Student: Which surface does this 66-residue minibinder cover on its target, an HTH cro/C1-type domain-containing protein?

Target: MEEIQLILAKNIKAIREKEKLSLEKVSQLTGVSKTMIGQIERGDSSPTLTTIWKIANGLKVSFTSLINNPQPDTKVVLRNDVQVLSEDNGRYKVYPSFPFQDDRNFEIYTVEIEKEGKLSSEGHKEGTEEFITVFEGELTIEINDCQYTLNSGDSIRFKADRPHSYHNSGRTLTRSSMTIYYPAS

Starting binder: SRRAEIEAVRDAYRAALVALIADEDATVTDLVRIQDRYNERRARLGLPPDQNDGRDVRLALYLARR

The two are predicted to dock like this:
């Protein structure tokens, strides 16, 4: 049994049990045979994408919710387990604690910036907001031809759908949290 | 360039997804195979696996269904 067949089995069974549906009722709602539904729930089938579409539409869930592991109610993200993204010759490091995903309209990063480290952005999609809190050091944000300097404990919120930049204007390492909020389409 | 190589790998993956979704016989196993190959190619470029929460799949489904 491949991992994807186990994921499908688990997700479909969870939905069916939550909504208190029999295999026959799921078959009626989806147009997929009762035998096929049973095979999928046992992990005995690698169904076509068309079959998965029929199940998703009939159960009124997204296609991607059927093929992905459910999110746990509580998730701890350890810094050492996060893949670091580096810019500016290693002076600008991003630790994606909670990267973008379909059921979440925001990302959360920890950002470490060495002395003189910087990054420029052309901006995100329209309406995007960015929230930064500085834990340590000094951070300067440039946007709309204005500069805003933050110290430890300071926060800023700005519309991030336009050109902006970040740089460490201080003498020591800067550590901050960054949240990027994407509005609903 | 390195950026161009990264973009080419992502573009090939998206094209493979669109083609897969248009194939009425394609299975969920075929989808996983395409995702695994994509992450193998990312690894050769020194990149971490793309977690791929279904974002590219959803885009490909949108483009295929119009």
């Amino acid at each position: 049994m491949e991992e994807i067949q186990l994921i499908l089995a688990k997700n479909i069974k969870a939905i069916r049990e939550k909504e208190k549906l029999s295999l026959e009722k799921v078959s009626q709602l989806t147009g997929v045979s009762k035998t096929m539904i049973g095979q999928i729930e046992r992990g005995d089938s690698s169904p076509t994408l068309t079959t998965i579409w029929k199940i998703a539409n009939g159960l009124k869930v997204s296609f991607t919710s059927l093929i992905n592991n459910p999110q746990p109610d509580t998730k701890v993200v350890l810094r050492n387990d996060v893949q670091v993204l580096s810019e500016d010759n290693g002076r600008y490091k991003v630790y994606p604690s909670f990267p973008f995903q379909d059921d979440r309209n925001f990302e959360i990063y920890t950002v470490e910036i060495e002395k003189e480290g910087k990054l420029s952005s052309e901006g995100h999609k329209e309406g995007t907001e960015e929230f930064i809190t500085v834990f340590e050091g000094e951070l300067t944000i440039e946007i709309n031809d204005c500069q805003y300097t933050l110290n430890s404990g300071d926060s800023i919120r700005f519309k991030a759908d336009r050109p902006h930049s970040y740089h460490n204007s201080g003498r020591t390492l800067t550590r901050s949290s960054m949240t990027i909020y994407y509005p609903a389409s | 360039s390195r950026r161009a190589e990264i973009e080419a790998v992502r573009d090939a993956y998206r094209a493979a997804l669109v083609a897969l979704i248009a194939d009425e016989d394609a299975t969920v196993t075929d989808l996983v195979r395409i995702q695994d190959r994509y992450n193998e190619r990312r690894a050769r470029l020194g990149l971490p696996p793309d977690q791929n929460d279904g974002r590219d799949v959803r885009l490909a489904l949108y483009l295929a269904r119009r």

Tutor: It covers a hydrophobic helical patch, including I4, L8, L49, W53 and F63, and the loop carrying S46 and P47. Every structure and binding effect here is computed rather than measured.

Student: Binder R65, in helix 3, rests against target W53. Hypothetically, would R65Y make binding worse or better?

Tutor: Neither, by prediction. Tyrosine also lies against W53, apparently an even exchange.

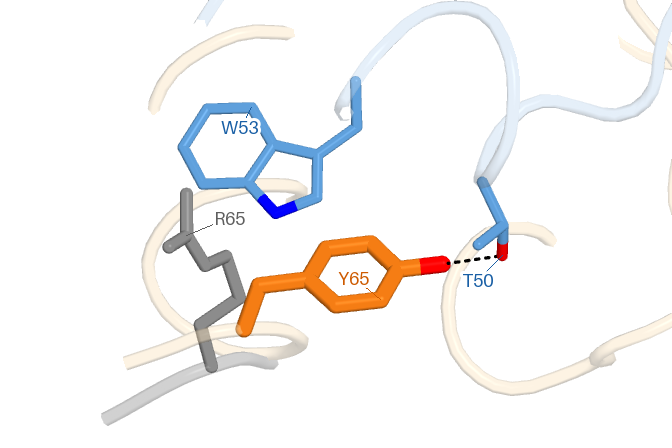
R65Y near target T50 and W53, with the old side chain gray, the new orange and target residues blue. Throughout, dashed lines are the polar contacts of just the one model drawn; a bond that most other predictions lack is treated as absent in the text.

Student: Identify the impact on binding strength of replacing that arginine through R65F.

Tutor: Predicted strength is essentially unaffected. Phenylalanine loses target W53 and only grazes T50, suggesting that this position contributes little.

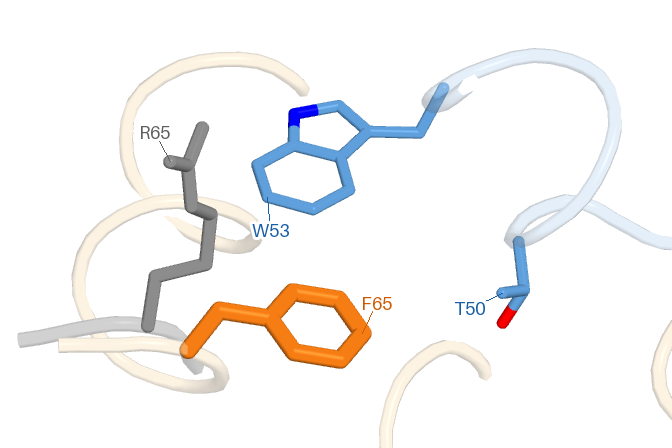
R65F beside target T50 and W53.

Student: Binder V28, in helix 2, touches target I4, L8 and S46 and shares a backbone hydrogen bond with P47. Is V28Q predicted to bind better?

Tutor: No, predicted far worse. The candidate has no reliable placement, but a polar amide probably suits these largely hydrophobic surroundings poorly.

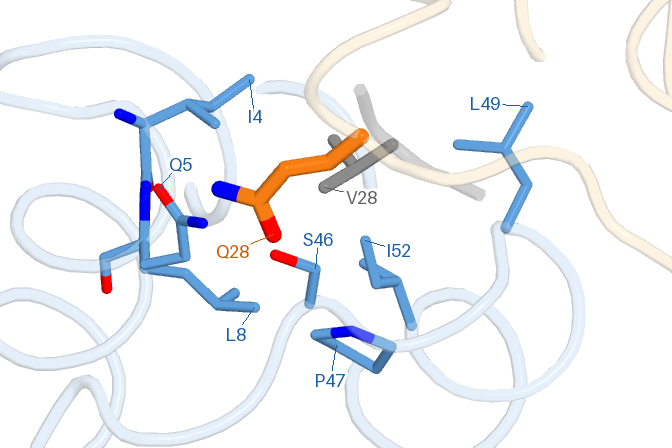
V28Q among target I4, L8, S46 and P47.

Student: Does V28I, at the same site, lose or gain affinity?

Tutor: Neither is predicted. The binder shifts, with isoleucine meeting target I4, S46, I52 and I67 and keeping the P47 bond. Staying hydrophobic seems sufficient. The start remains the incumbent, our best so far.

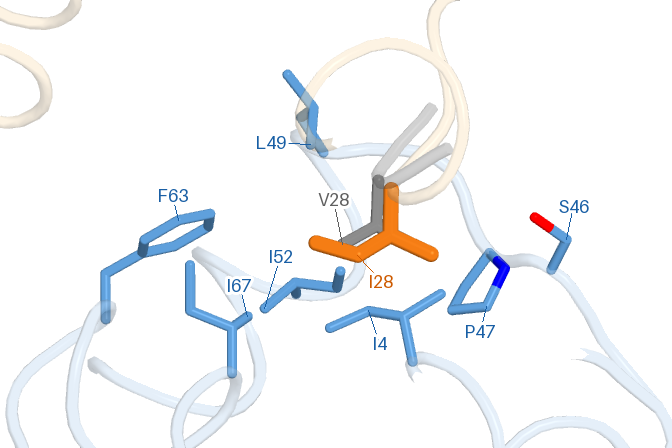
V28I among target I4, S46, P47, I52 and I67.

Student: Binder I21, in helix 1, grazes target L49, while binder L61, in helix 3, contacts target W53 and F63. Would I21F with L61R worsen or improve binding?

Tutor: It is predicted to improve, making this the incumbent. F21 lies against target L49 and W53, while R61 keeps only W53. The larger ring plausibly covers more hydrophobic surface, though this pair cannot apportion credit.

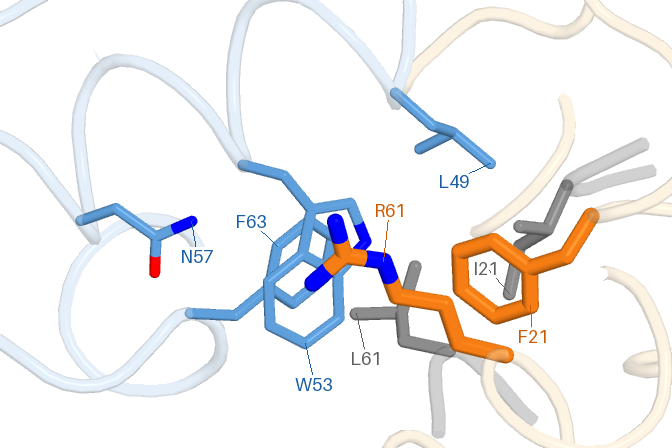
I21F and L61R with target L49, W53 and F63.

Student: Binder loop residue D50 has no stable target contact. How does D50E affect binding strength?

Tutor: Computed strength increases greatly, and E50 joins the incumbent. It has no stable contact either, so direct interactions don't explain this. Elsewhere, binder T27 gains target T48, binder Q51 gains target N68 and a hydrogen bond to N69's backbone, and binder R55 leaves the like-charged target K125. Perhaps the loop settles differently.

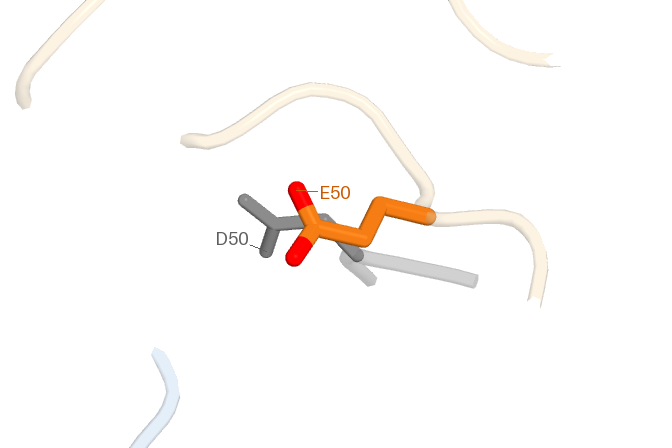
D50E, with no target residue near enough to draw.

Student: Binder loop residue N52 touches target I67 and hydrogen-bonds to N68 through backbone and side chain. Binder R61 touches target W53. Is N52S with R61L predicted to bind better?

Tutor: No, predicted far worse. S52 keeps only the backbone bond, L61 still meets W53, and binder Q51 loses its bond to target N69. A loosened loop could be responsible, but neither replacement is isolated.

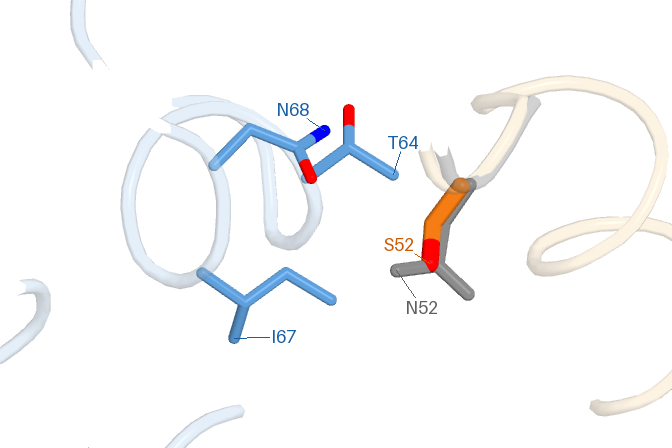
N52S near target T64, I67 and N68.

Student: Binder T29, in helix 2, hydrogen-bonds to target E2 and S46. Does T29S lose or gain affinity?

Tutor: Neither, as modelled. Serine preserves those bonds, presumably because it retains a hydroxyl. The incumbent keeps threonine.

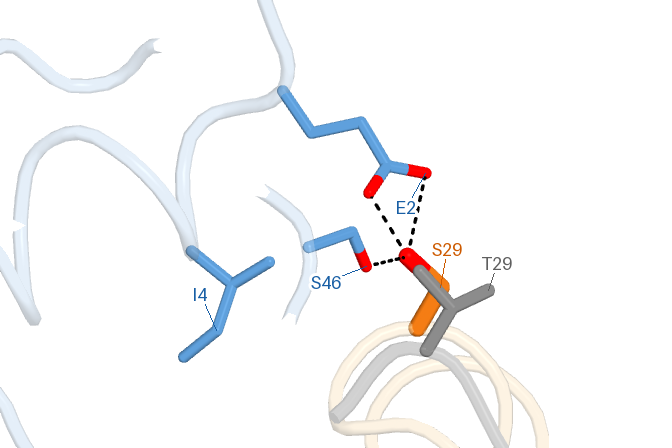
T29S beside target E2, I4 and S46.

Student: Binder F21 now contacts target L49, W53 and F63. Hypothetically, would F21A make binding worse or better?

Tutor: Worse, by prediction. Alanine makes no lasting contact, the binder shifts, and its Q51 loses target N68 and the N69 bond. This single replacement suggests that the ring helps seat the binder.

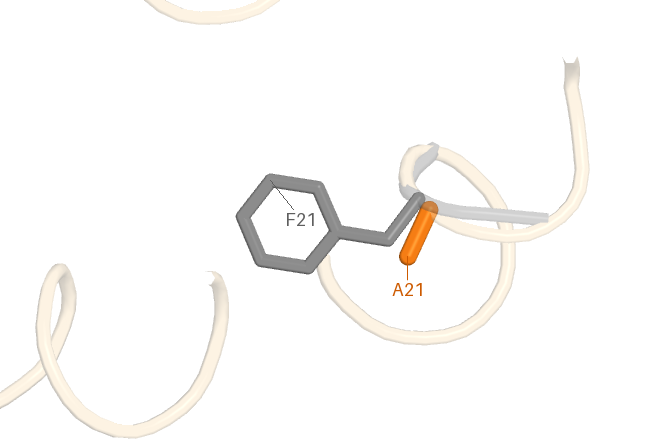
F21A, with the old binder overlaid on the new pose.

Student: Binder V32, in helix 2, leans on target I4. Identify the impact of V32G.

Tutor: Predicted binding strength increases, and this candidate becomes the incumbent. Glycine hardly reaches I4, but binder T27 gains a hydrogen bond to target S46, and binder T29 trades its bond with target E2 for one with Q5. Removing bulk may let these neighbours settle more favorably.

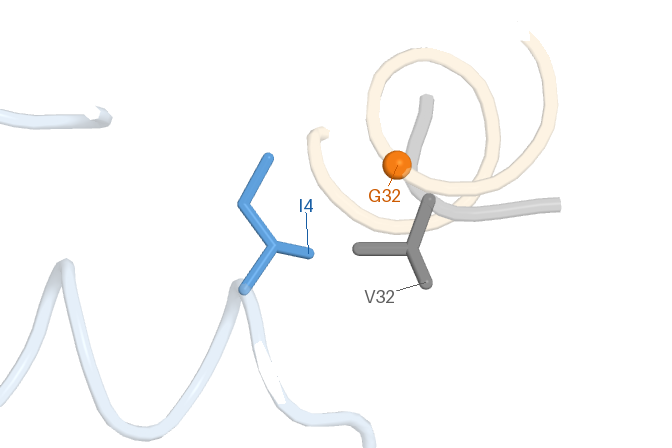
V32G next to target I4.

Student: Binder T29 now touches target E2 and bonds to Q5 and S46. Is T29N predicted to be the better binder?

Tutor: No, predicted comparable, so it isn't kept. Asparagine retains those interactions and also rests against S46, its amide apparently substituting for the hydroxyl.

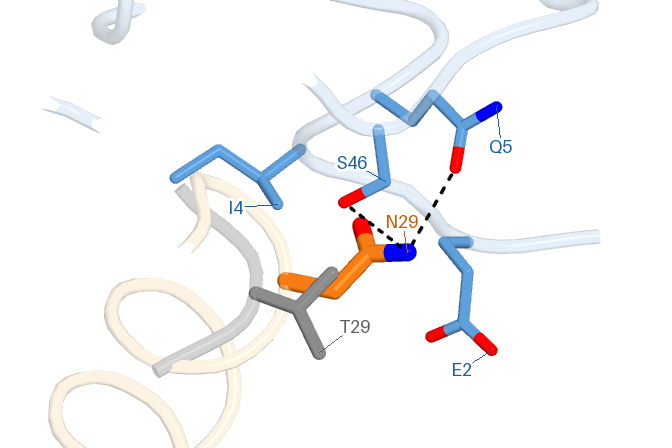
T29N with target E2, Q5 and S46.

Student: Binder R2, in helix 1, skims target L85, and binder loop residue L47 skims target Q83 and L85. Does R2N with L47Y lose or gain affinity?

Tutor: Neither is expected. N2 has no stable contact and Y47 only brushes Q83, so both positions look peripheral.

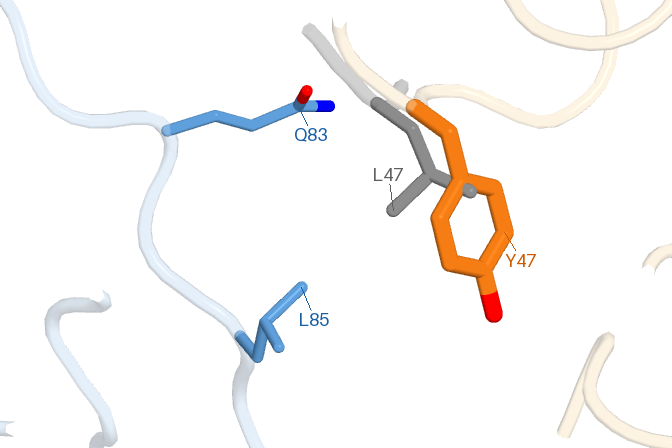
L47Y near target Q83 and L85.

Student: Binder V28 now nestles among target I4, L8, S46, P47 and I52. Would V28I make this incumbent bind worse or better?

Tutor: Neither, by prediction. Isoleucine keeps the same partners and the backbone bond to P47, so its extra carbon seems tolerated without benefit.

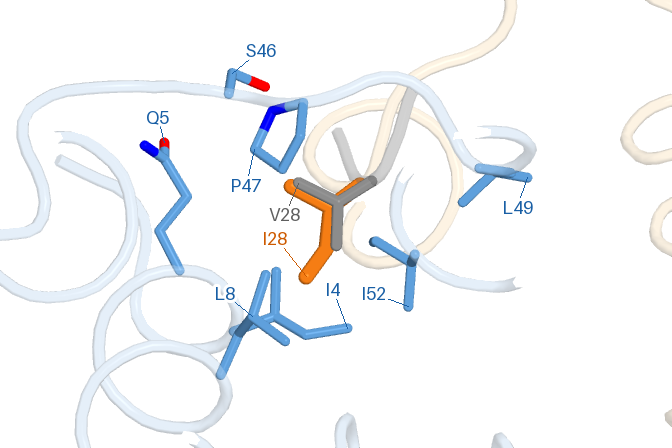
V28I among target I4, L8, S46, P47 and I52.

Student: Binder F21 covers target L49, W53 and F63. Binder loop residue T27 bonds to target S46 and touches P47 and T48. What is the impact of F21I with T27V?

Tutor: Computed binding strength decreases. I21 scarcely reaches L49, while V27 keeps its neighbours but lacks the hydroxyl for the S46 bond. Binder T29 also loses its bond to target Q5. Both lost packing and lost bonds may contribute.

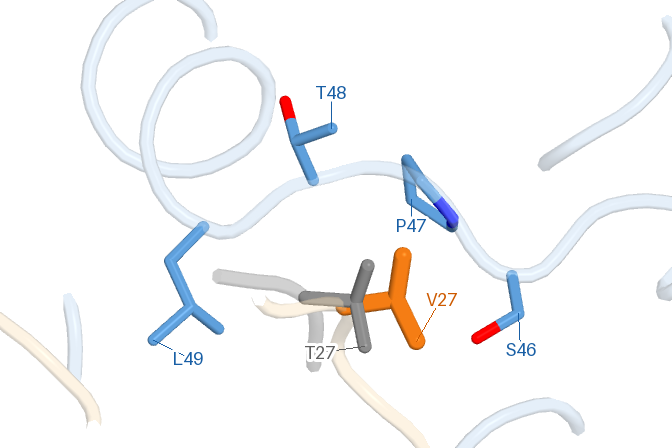
T27V beside target S46, P47 and T48.

Student: Binder N52 still touches target I67 and bonds to N68. Is N52I predicted to bind better?

Tutor: No, predicted comparable. Isoleucine keeps the I67 contact and the backbone bond, so the side-chain bond looks dispensable. The earlier N52S pair may instead have suffered from lost I67 packing or from R61L.

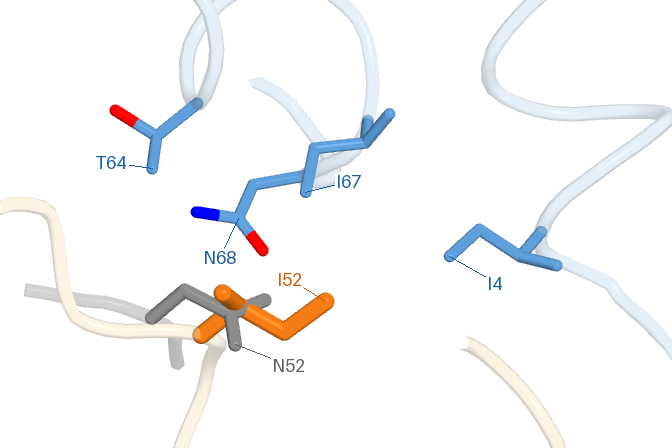
N52I near target T64, I67 and N68.

Student: Binder loop residue E24 brushes target T48. Does E24T lose or gain affinity against the incumbent?

Tutor: Neither, as computed. Threonine only skims target T48 and T50, probably too lightly to matter.

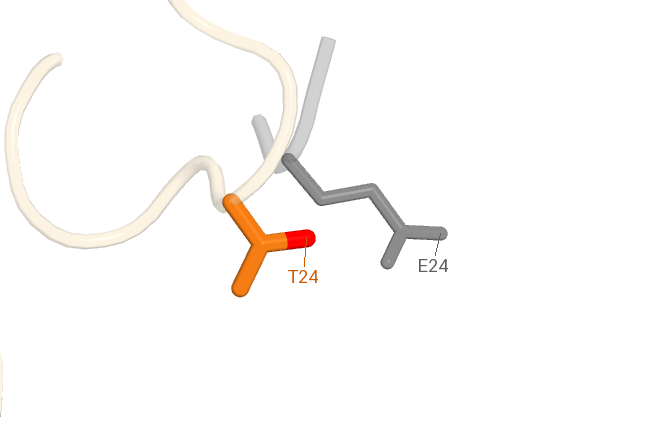
E24T, with no target residue near enough to draw.

Student: Binder F21 sits against target L49, W53 and F63, and binder R61 against W53. Hypothetically, would F21L with R61Y make binding worse or better?

Tutor: Worse, by prediction. Y61 still meets W53, but L21 only grazes L49 and W53. Losing the ring is the likelier cause, given F21A, although tyrosine may contribute.

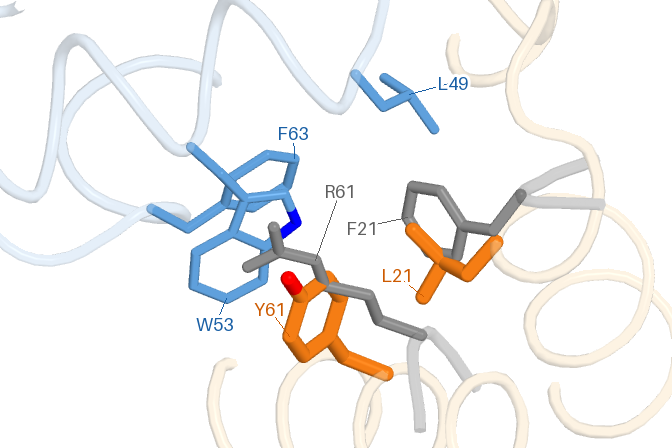
F21L and R61Y with target L49, W53 and F63.

Student: Which candidate is best overall?

Tutor: The one carrying I21F, V32G, D50E and L61R. It is predicted to bind far better than the start, with a confidently modelled interface.

Final binder: SRRAEIEAVRDAYRAALVALFADEDATVTDLGRIQDRYNERRARLGLPPEQNDGRDVRLARYLARR

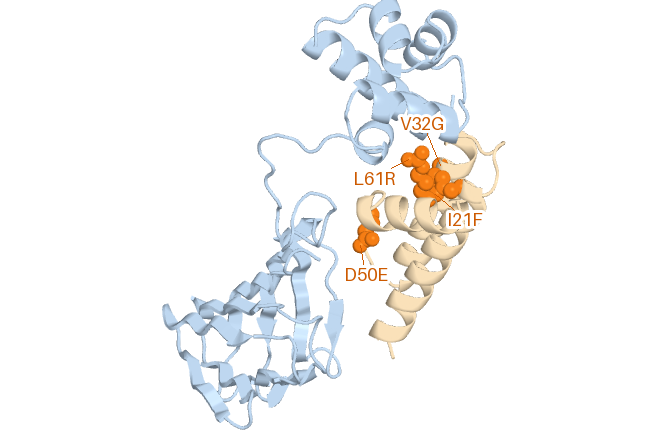
The final complex, with the target pale blue, the binder pale orange and side chains differing from the start as orange spheres.

Student: What does this target want from a binder?

Tutor: The predictions favor an aromatic ring at binder position 21, covering target L49, W53 and F63, and valine or isoleucine at binder 28, beside target I4 and I52. Binder L20, L31 and V57 extend that hydrophobic contact, while the backbones of binder A26 and V28 bond to target L49 and P47.

Around this core, they favor hydrogen-bonding side chains at binder 29 and possibly 27, near target S46, and glycine over valine at 32. In the binder's loop, they prefer glutamate to aspartate at 50, for unclear reasons, and accept asparagine or isoleucine at 52, against target I67. Binder R61 meets target W53, though its own contribution is unresolved.

They disfavor glutamine at binder 28, smaller aliphatic residues at 21, and N52S combined with R61L.